The binder, a nanobody, covered a mostly helical face of acyl carrier protein, the small protein that carries growing chains in fatty acid synthesis. This face mixed greasy patches with polar groups and had acidic residues near its edges. Structures and scores alike were computed, not measured, so real binding might differ from what the models predicted. Residues are numbered sequentially along each chain shown, not by an antibody scheme.

Target, acyl carrier protein: MNREQIFALICAHLADELEVNPGAIRESTRFKEDLEADSLDLYTLVQELEDNCAVKISDEQAAKILTVGEAVEFVLANSAHVDRSQQPPARTSQGSDPE

Starting nanobody: QVKLEESGGGLVQAGGSLRLSCAASGRTFDILLTGWFRQTPGKERELVAAIYRIGGYTHYADSVKGRFTISRDNAKSTVYLQMNSLKPEDTAVYYCAASTPDTFGFYWGPGTQVTVSS

Predicted complex (target, then binder):
């Protein structure tokens, strides 16, 4: 997946979970300050990232995921690990799995 | 699972119009987002327009705002892209995409070619 696709996915999940307008979301949008996400919402977001990327998120990594753009960066950095096992891969991929 | 099939592509003169359809089948109730992406050879797919399950909110790329309209017919499980005032720059393969809460990714249609001649 590319950056634009990941951003659209994250916006769709946030809109559904937080009942917010996804059209107002930007990469600079802050989960806590701008979307009013509480501790449970943030925990849920981290768990979704771990599950979908098939990785464990350390406390240090979680502390760096404060904006939508930072969540996009996390998925970009980790999607090469997990892309082909997570979804029907070959039809949607543009050939950017391994380096 | 969700299956997507696009239709309505073809050849059109600049300034003309086309209407793309994306028929969804399978577990369509769970779709959070249906979008249209487009791709030219050697480039990444770019988002053109999206419609969300929540509130029917829509999003458009700046390059198509005011010319393209995305809409949804829930009874037919079909999403439409009305493309007006077409330009040669709109020439691409157009893909329908849908996301569900079960997977962090998209289901994709096979794509439909849109060619805008000058």
């Amino acid at each position: 997946m590319n950056r634009e696709q990941i951003f659209a996915l994250i916006c769709a999940h946030l809109a559904d979970e937080l009942e917010v307008n996804p059209g107002a979301i930007r990469e600079s949008t802050r989960f806590k300050e701008d979307l009013e996400a509480d501790s449970l919402d943030l925990y849920t977001l981290v768990q979704e990232l771990e599950d979908n990327c098939a990785v464990k998120i350390s406390d240090e990594q979680a502390a760096k995921i404060l904006t939508v753009g930072e969540a996009v960066e996390f998925v970009l950095a980790n999607s090469a690990h997990v892309d082909r096992s997570q979804q029907p891969p070959a039809r949607t991929s543009q050939g950017s799995d391994p380096e | 699972q969700v299956k997507l099939e696009e239709s309505g592509g073809g050849l059109v003169q600049a300034g003309g119009s086309l209407r793309l359809s994306c028929a969804a089948s399978g577990r369509t109730f769970d779709i959070l987002l249906t979008g249209w992406f487009r791709q030219t050879p050697g480039k990444e797919r770019e988002l053109v327009a999206a419609i969300y399950r929540i509130g029917g909110y829509t999003h458009y790329a700046d390059s198509v705002k005011g010319r393209f309209t995305i809409s949804r017919d829930n009874a037919k499980s079909t999403v439409y892209l009305q493309m007006n005032s077409l330009k040669p720059e709109d020439t691409a393969v157009y893909y329908c995409a849908a996301s569900t809460p079960d997977t962090f990714g998209f289901y994709w249609g096979p794509g439909t070619q849109v060619t805008v001649s000058s």

The center of the target surface was a helix running through Gln5, Ala8, Leu9, Ala12 and Asp16. In the starting model, three binder loops lay across it. From the first, Leu33 packed against Ala8 and Ala12, while Leu32 met His13 and Asp16. From the second, Tyr52 covered Cys11, Ala12 and Pro22, Arg53 formed a salt bridge with Asp16, Ile54 lay on Ala15 and Asp16, and Tyr57 reached Asn21 and Pro22. From the third, Phe104 sat among Leu9, Ile10, His13, Asn52 and Val75, and its backbone hydrogen-bonded to Asn52. Phe106 packed on Gln5 and Leu9. Framework residues Phe37, Arg45, Leu47 and Trp108 held the edge near Asn2, Glu4 and Gln5. This design was the first baseline.

### Tyr52→Val/Phe104→Leu

The first mutant combined Tyr52→Val in the second loop with Phe104→Leu in the third. It scored far below the baseline, which stayed unchanged. Both original side chains had been broad aromatic contacts, Tyr52 on Cys11, Ala12 and Pro22, and Phe104 in the pocket around Leu9 and Asn52. The model gave no reliable placement for the mutant, so its new contacts are unknown. Both replacements were smaller and lacked a ring, which may have left the surface poorly covered, but the pair does not show which substitution did the harm.

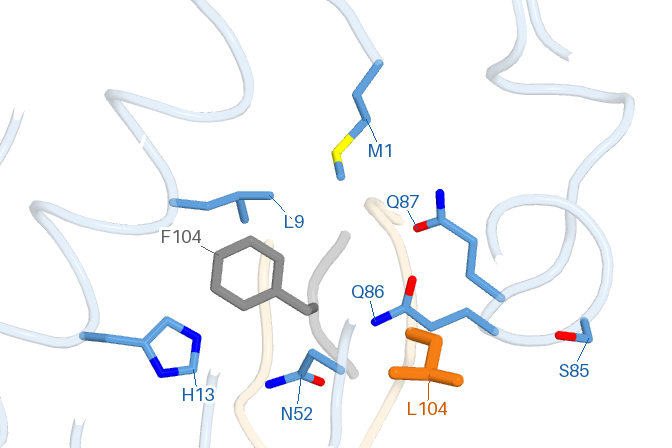
Phe104→Leu laid onto the baseline's pose, with the old side chain gray, the new one orange and target residues Met1, Leu9, His13, Asn52, Ser85, Gln86 and Gln87 blue. Dashes in these pictures mark polar contacts in a single prediction; the text follows the consensus of the predictions, so the two can differ.

### Ile54→Val

In this mutant a single second-loop residue, Ile54, became Val. The score was level with the baseline, and the substitution was not carried forward. Val54 still packed on the target's Ala15 and Asp16, as Ile54 had. The two side chains are both greasy and differ little in size, which probably explains the small effect. Elsewhere, the backbone hydrogen bond from Phe104 to Asn52 disappeared from the model, with no visible cost to the score.

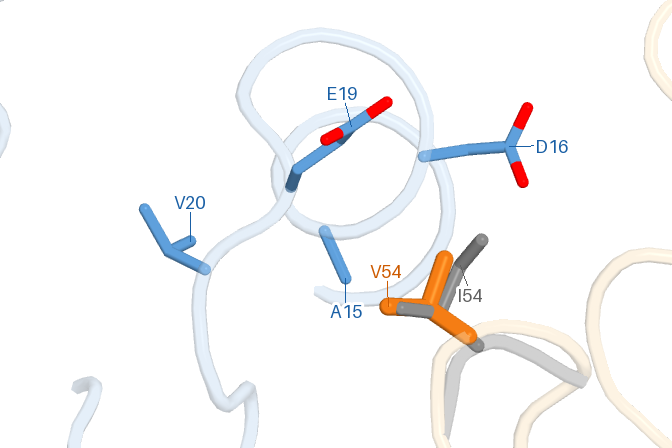
Ile54→Val beside target residues Ala15, Asp16, Glu19 and Val20.

### Ile54→Val/Asp102→Gly/Phe104→Leu/Gly105→Ala

Here Ile54→Val returned alongside three third-loop substitutions, Asp102→Gly, Phe104→Leu and Gly105→Ala. This mutant scored above the baseline and replaced it. Leu104 gave up Phe104's contacts with Ile10 and Val75 but kept Leu9, His13, Asn52 and the backbone hydrogen bond to Asn52. Val54 held the same ground as Ile54. Asp102 had made no steady contact, whereas Gly102 came lightly against His13, and Ala105 touched Met1 and Leu9 as slightly as Gly105 had. The backbone of Thr103 also gained a hydrogen bond to His13. Since Ile54→Val had been neutral alone, the gain probably depended on the third-loop changes, though they were not separated.

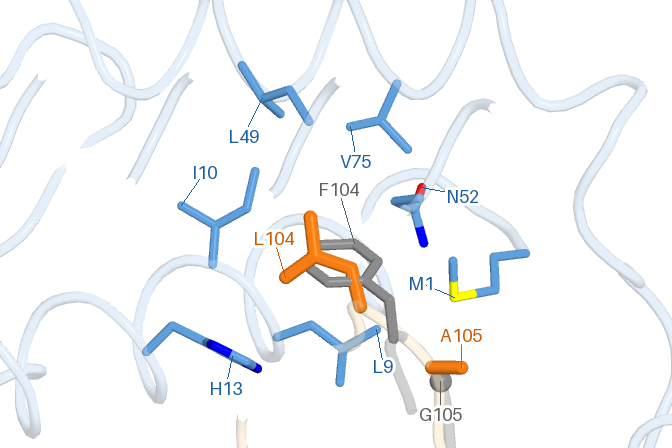
Phe104→Leu and Gly105→Ala beside target residues Met1, Leu9, Ile10, His13, Leu49, Asn52 and Val75.

### Gly55→Asn

The next mutant placed Asn at position 55, where the second loop had a Gly with no steady target contact. It scored above the baseline and became the new one. Asn55 made light contact with the target's Asn21. The binder also shifted slightly, and Tyr57 exchanged its packing on Asn21 for packing on Gly23. A polar side chain suits a polar neighbor, which may account for part of the gain. Because this was the only substitution, the improvement belongs to it, whether it acted directly or through the shift.

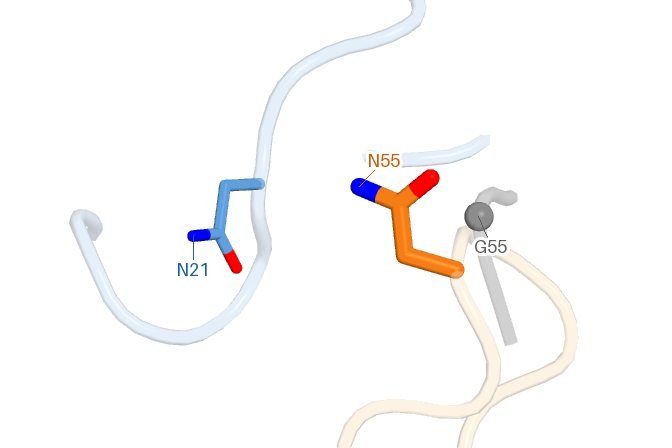
Gly55→Asn beside target residue Asn21.

### Ser99→Phe/Thr100→Ala/Gly102→Ala/Phe106→Leu

Four third-loop residues changed together: Ser99→Phe, Thr100→Ala, Gly102→Ala and Phe106→Leu. The result was far below the baseline, which was kept. Before the change, Ser99 lay lightly against Leu9, Ala12 and His13, Gly102 touched His13, and the backbone of Thr100 hydrogen-bonded to His13. Phe106 made the firmest contact, packing on Gln5 and Leu9. No dependable pose emerged for the mutant. Replacing a small Ser with a bulky Phe may have crowded the helix, but the loss cannot be assigned to any one of the four.

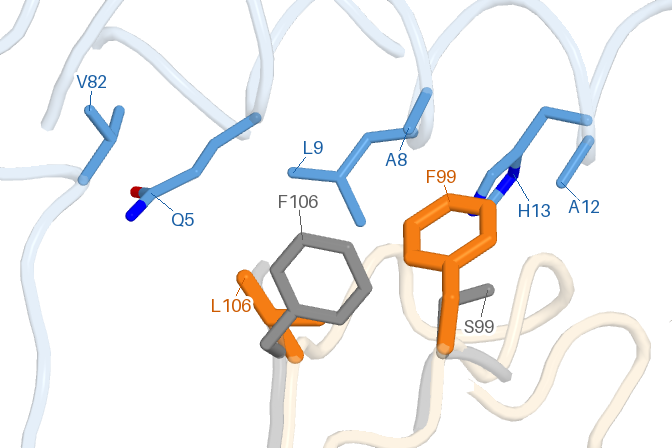
Ser99→Phe and Phe106→Leu laid onto the baseline's pose, with target residues Gln5, Ala8, Leu9, Ala12, His13 and Val82.

### Leu104→Val/Phe106→Trp

This mutant narrowed one greasy residue and enlarged another, through Leu104→Val and Phe106→Trp. Its score fell far below the baseline, so neither substitution was retained. Leu104 had packed on Leu9, Ile10, His13 and Asn52, and Phe106 on Gln5 and Leu9. Both contact sets became uncertain, because the model did not settle on a trustworthy arrangement. Both new side chains were still greasy, so a change in size or shape is the likelier problem, at one position or both.

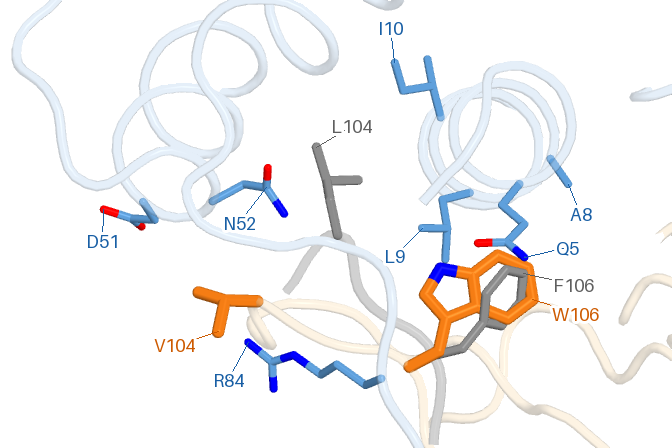
Leu104→Val and Phe106→Trp laid onto the baseline's pose, with target residues Gln5, Ala8, Leu9, Ile10, Asp51, Asn52 and Arg84.

### Leu104→Ile

Position 104 was then changed alone, from Leu to Ile. Despite the close similarity of the two residues, the mutant scored far below the baseline. Ile104 kept Leu9, Asn52 and the backbone hydrogen bond to Asn52, and it gained Val75, but it lost Ile10 and His13. The binder also shifted. Tyr52 left Cys11, Val54 left Asp16 and Pro22, and Tyr57 picked up Asn21. Leu and Ile match in size and greasiness but branch at different points, so the shape of the side chain probably mattered here.

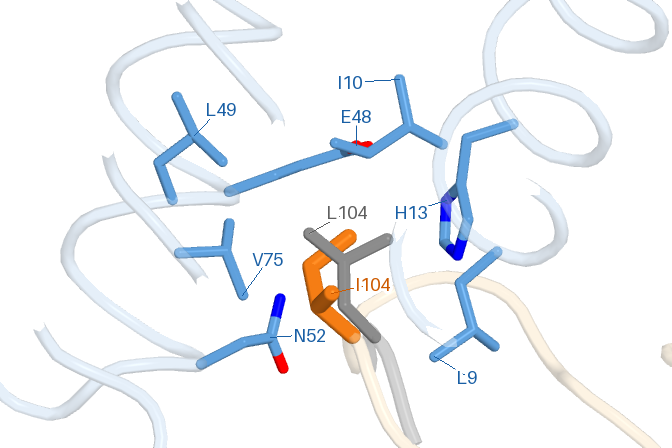
Leu104→Ile beside target residues Leu9, Ile10, His13, Glu48, Leu49, Asn52 and Val75.

### Gly56→Asp/Ser99→Lys

Two charged residues entered together, Asp for Gly56 in the second loop and Lys for Ser99 in the third. With both in place the design scored above the baseline and took its place. Lys99 packed firmly on Leu9, Ala12 and His13, which Ser99 had only grazed. Asp56, like Gly56, had no steady contact. The pose shifted at some cost: Leu32 moved off His13, and the backbones of Thr100 and Thr103 lost their hydrogen bonds to it. The greater length of Lys plausibly explains its fuller contact, but the share of the gain due to Asp56 remains open.

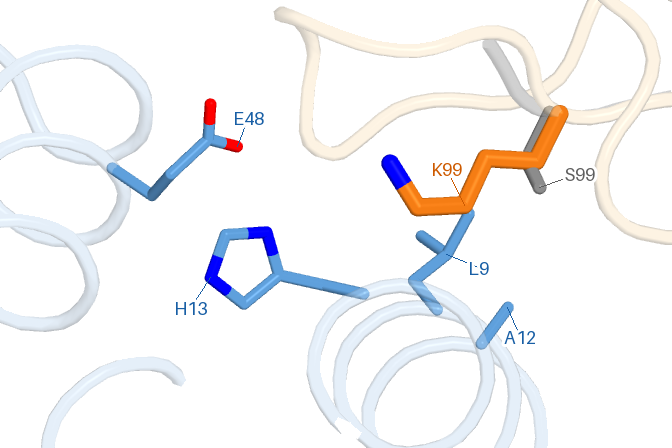
Ser99→Lys beside target residues Leu9, Ala12, His13 and Glu48.

### Tyr57→Thr/Leu104→Asn

This mutant joined Tyr57→Thr to Leu104→Asn. Predicted binding dropped far below the baseline. Tyr57 had packed on Pro22 and Gly23, and Leu104 on Leu9, Ile10 and Asn52. No reliable pose was available to show what replaced those contacts. Asn is polar where Leu104 had met greasy Leu9 and Ile10, a likely mismatch, although the smaller Thr57 could also have contributed.

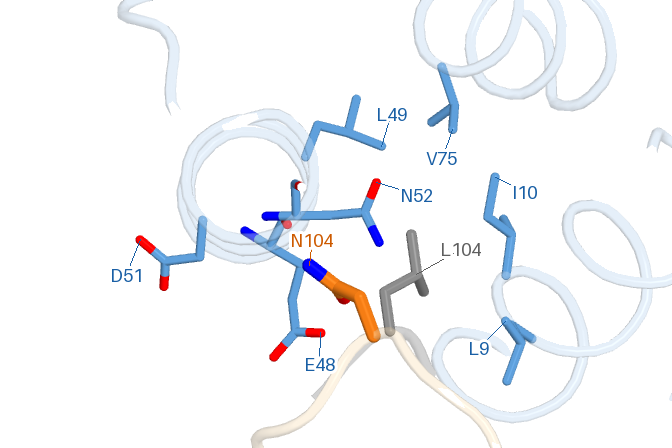
Leu104→Asn laid onto the baseline's pose, with target residues Leu9, Ile10, Glu48, Leu49, Asp51, Asn52 and Val75.

### Leu32→Tyr/Tyr52→Thr

Leu32→Tyr added a ring in the first loop, while Tyr52→Thr removed one from the second. The mutant scored far below the baseline, which remained in force. Leu32 had packed on Ala12 and Asp16, next to Tyr52's contacts with Cys11, Ala12 and Pro22. The new arrangement was not predicted with confidence. Thr is much smaller than Tyr and may have left that patch thinly covered, but the effect of Tyr32 was not isolated.

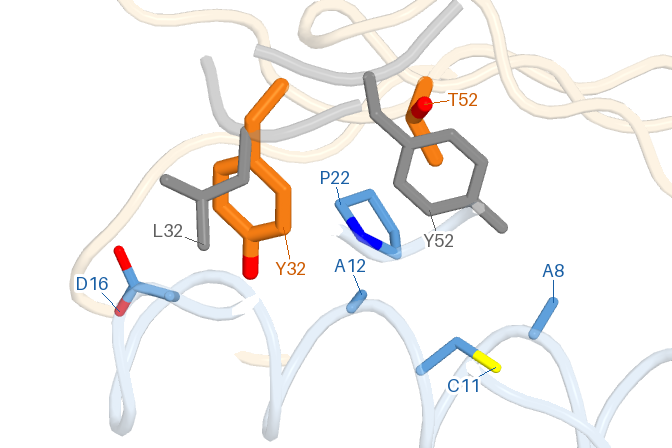
Leu32→Tyr and Tyr52→Thr beside target residues Ala8, Cys11, Ala12, Asp16 and Pro22.

### Arg53→Leu/Val54→Ile/Tyr57→Met/Phe106→Asp

Three second-loop substitutions, Arg53→Leu, Val54→Ile and Tyr57→Met, were combined with Phe106→Asp in the third loop. Far below the baseline was where this mutant scored. Arg53 had formed the salt bridge with Asp16, Val54 had packed on Ala15, Asp16 and Pro22, Tyr57 on Pro22 and Gly23, and Phe106 on Gln5 and Leu9. The model offered no dependable replacement for these contacts. Leu53 could not form a salt bridge, and Asp106 put a charge where a greasy ring had met Leu9. Either could have been damaging, and the combination does not rank them.

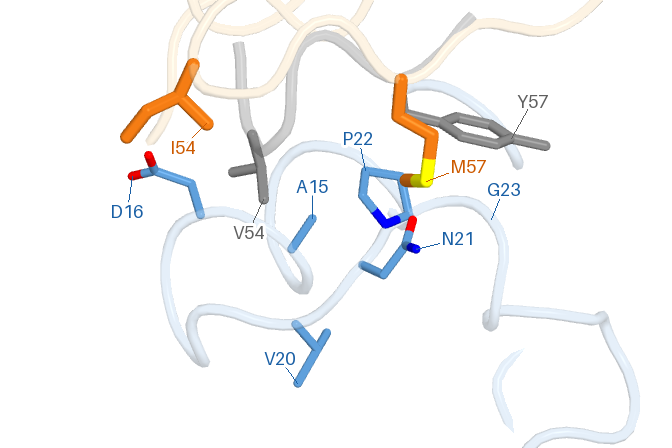
Val54→Ile and Tyr57→Met laid onto the baseline's pose, with target residues Ala15, Asp16, Val20, Asn21, Pro22 and Gly23.

### Arg53→Tyr

Only Arg53 changed in this mutant, to Tyr. The score was again far below the baseline. Arg53 had held Asp16 through a salt bridge, whereas Tyr53 made no steady contact with the target, and the binder's pose shifted. Tyr has no positive charge to pair with the acidic Asp16, which is the simplest explanation for the loss.

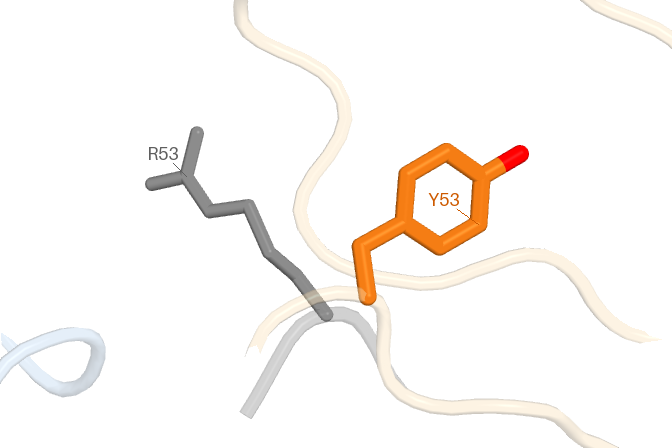
Arg53→Tyr with the old binder laid onto the new pose, where no target residue is close enough to be drawn.

### Leu33→Gly/Leu104→Met

Leu33→Gly removed a first-loop side chain, and Leu104→Met exchanged one greasy residue for a more flexible one. Together they scored far below the baseline. Leu33 had packed on Ala8 and Ala12, and Leu104 on Leu9, Ile10 and Asn52. The mutant's own contacts could not be read with confidence. Gly has no side chain with which to cover the two Ala residues, a probable weakness, but the part played by Met104 is unresolved.

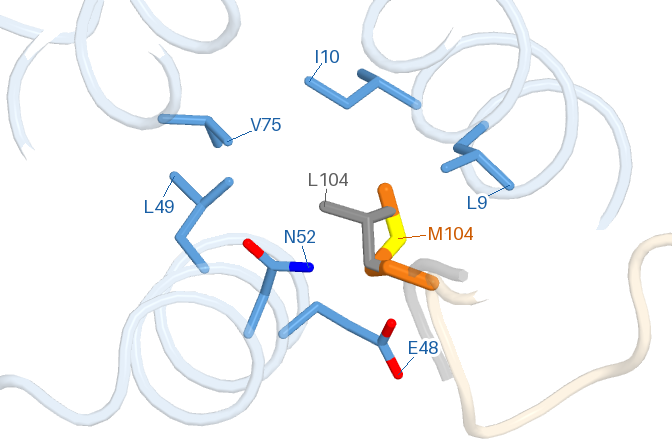
Leu104→Met laid onto the baseline's pose, with target residues Leu9, Ile10, Glu48, Leu49, Asn52 and Val75.

### Leu104→Phe

This substitution restored the original Phe at position 104 while leaving the rest of the baseline intact. The mutant scored level with the baseline and did not replace it. Phe104 reached more of the target than Leu104, adding Met1, Ile6, Glu48, Leu49 and Val75 to Leu9, Ile10 and Asn52, and it kept the backbone hydrogen bond to Asn52. Val54 lost its packing on Asp16. The contacts alone do not explain why the wider reach brought no predicted benefit.

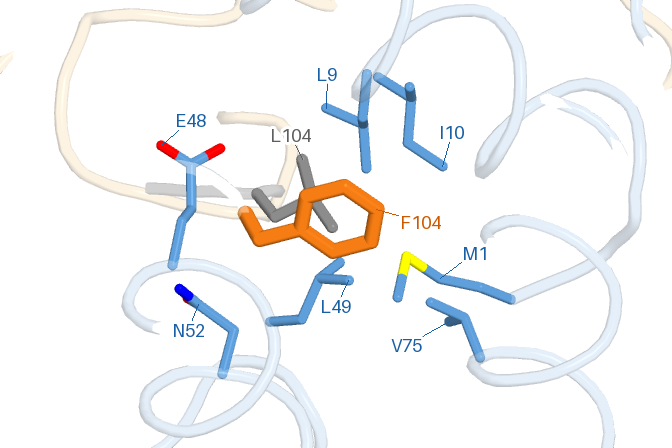
Leu104→Phe beside target residues Met1, Leu9, Ile10, Glu48, Leu49, Asn52 and Val75.

### Tyr52→Lys/Tyr57→Ile/Thr103→Ala/Leu104→Ala

The second loop received Tyr52→Lys and Tyr57→Ile, and the third received Thr103→Ala and Leu104→Ala. The score was far below the baseline. Tyr52 had covered Cys11, Ala12 and Pro22, Tyr57 had packed on Pro22 and Gly23, Leu104 had filled the space by Leu9, Ile10 and Asn52, and Thr103 had only brushed Glu48. No trustworthy pose followed. Both aromatic rings were gone and Ala104 was small, so lost packing is a reasonable inference, without a single culprit.

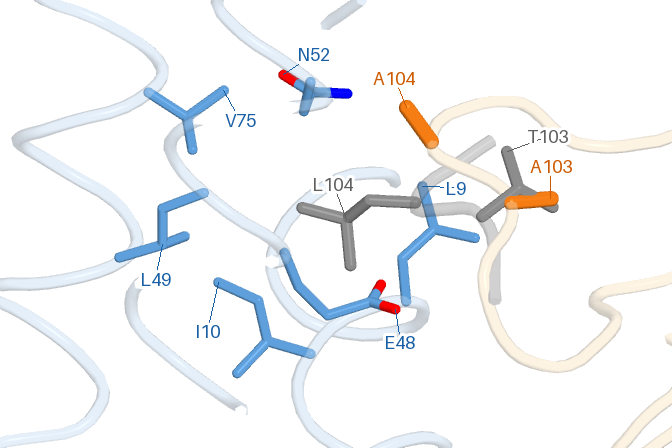
Thr103→Ala and Leu104→Ala laid onto the baseline's pose, with target residues Leu9, Ile10, Glu48, Leu49, Asn52 and Val75.

### Leu32→Lys/Arg53→Lys/Val54→Ile/Lys99→Ser

This mutant moved positive charge around the interface, through Leu32→Lys, Arg53→Lys, Val54→Ile and Lys99→Ser. It scored below the baseline, and none of the four was kept. Lys32 gained a salt bridge with Asp16 but lost Leu32's packing on Ala12. Lys53 preserved Arg53's salt bridge with Asp16, and Ile54 kept all of Val54's contacts. Ser99, however, only grazed Leu9, where Lys99 had packed on Leu9, Ala12 and His13. The pose also shifted. The shorter Ser99 may explain part of the drop, which the extra salt bridge did not offset.

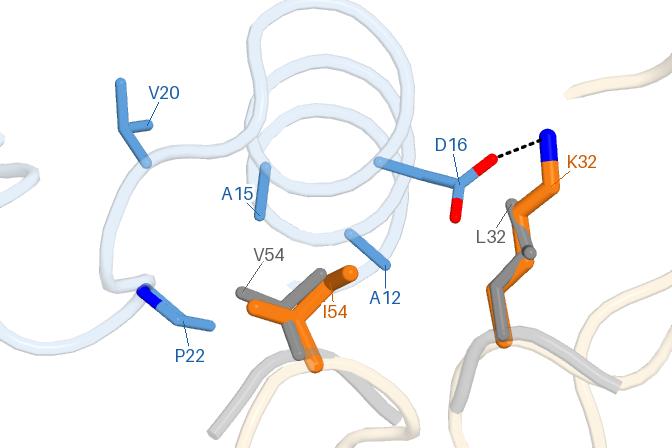
Leu32→Lys and Val54→Ile beside target residues Ala12, Ala15, Asp16, Val20 and Pro22.

### The best design and what the target wants

The best design was the mutant that introduced Asp56 and Lys99, which also carried Val54, Asn55, Gly102, Leu104 and Ala105 from earlier baselines. It scored far above the starting nanobody.

Best design: QVKLEESGGGLVQAGGSLRLSCAASGRTFDILLTGWFRQTPGKERELVAAIYRVNDYTHYADSVKGRFTISRDNAKSTVYLQMNSLKPEDTAVYYCAAKTPGTLAFYWGPGTQVTVSS

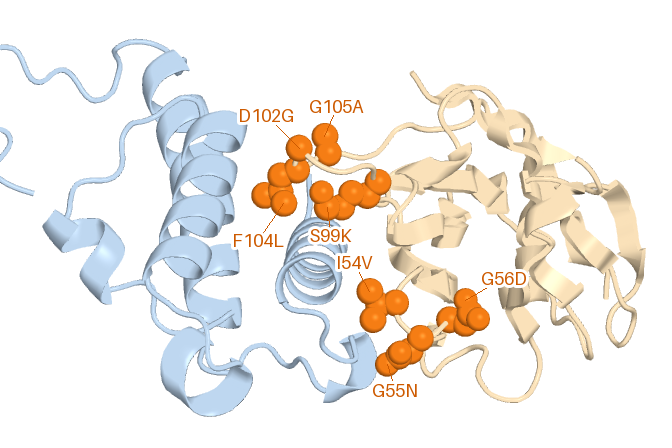
The whole final complex, with the target pale blue, the binder pale orange and the side chains that differ from the start shown as orange spheres.

For this target, the predictions favored a positive charge at binder position 53, facing Asp16. Tyr there was costly on its own, while Lys kept the salt bridge in a mutant that fell less steeply. Position 104 favored Leu or Phe against Leu9, Ile10 and Asn52. Ile failed alone, and Val, Asn, Met and Ala failed only in company, so the evidence against those four is weaker.

Tyr52 and Tyr57, around Pro22, and Phe106, on Gln5 and Leu9, are best kept aromatic. Every mutant that replaced one of them scored far lower, though always with other substitutions present. Even Trp106 appeared in a failed pair. Leu32 and Leu33 deserve similar, equally qualified caution. Position 54 accepted Val or Ile.

Asn55, near Asn21, was a gain in its own right. Lys99, lying along Leu9, Ala12 and His13, looked helpful but was never separated from Asp56. The framework contacts near Asn2, Glu4 and Gln5 were never varied, so keeping them is prudent rather than proven. Above all, the predictions advise against removing the charge that faces Asp16, and against assuming that similar greasy residues are interchangeable or that more contacts mean a better score.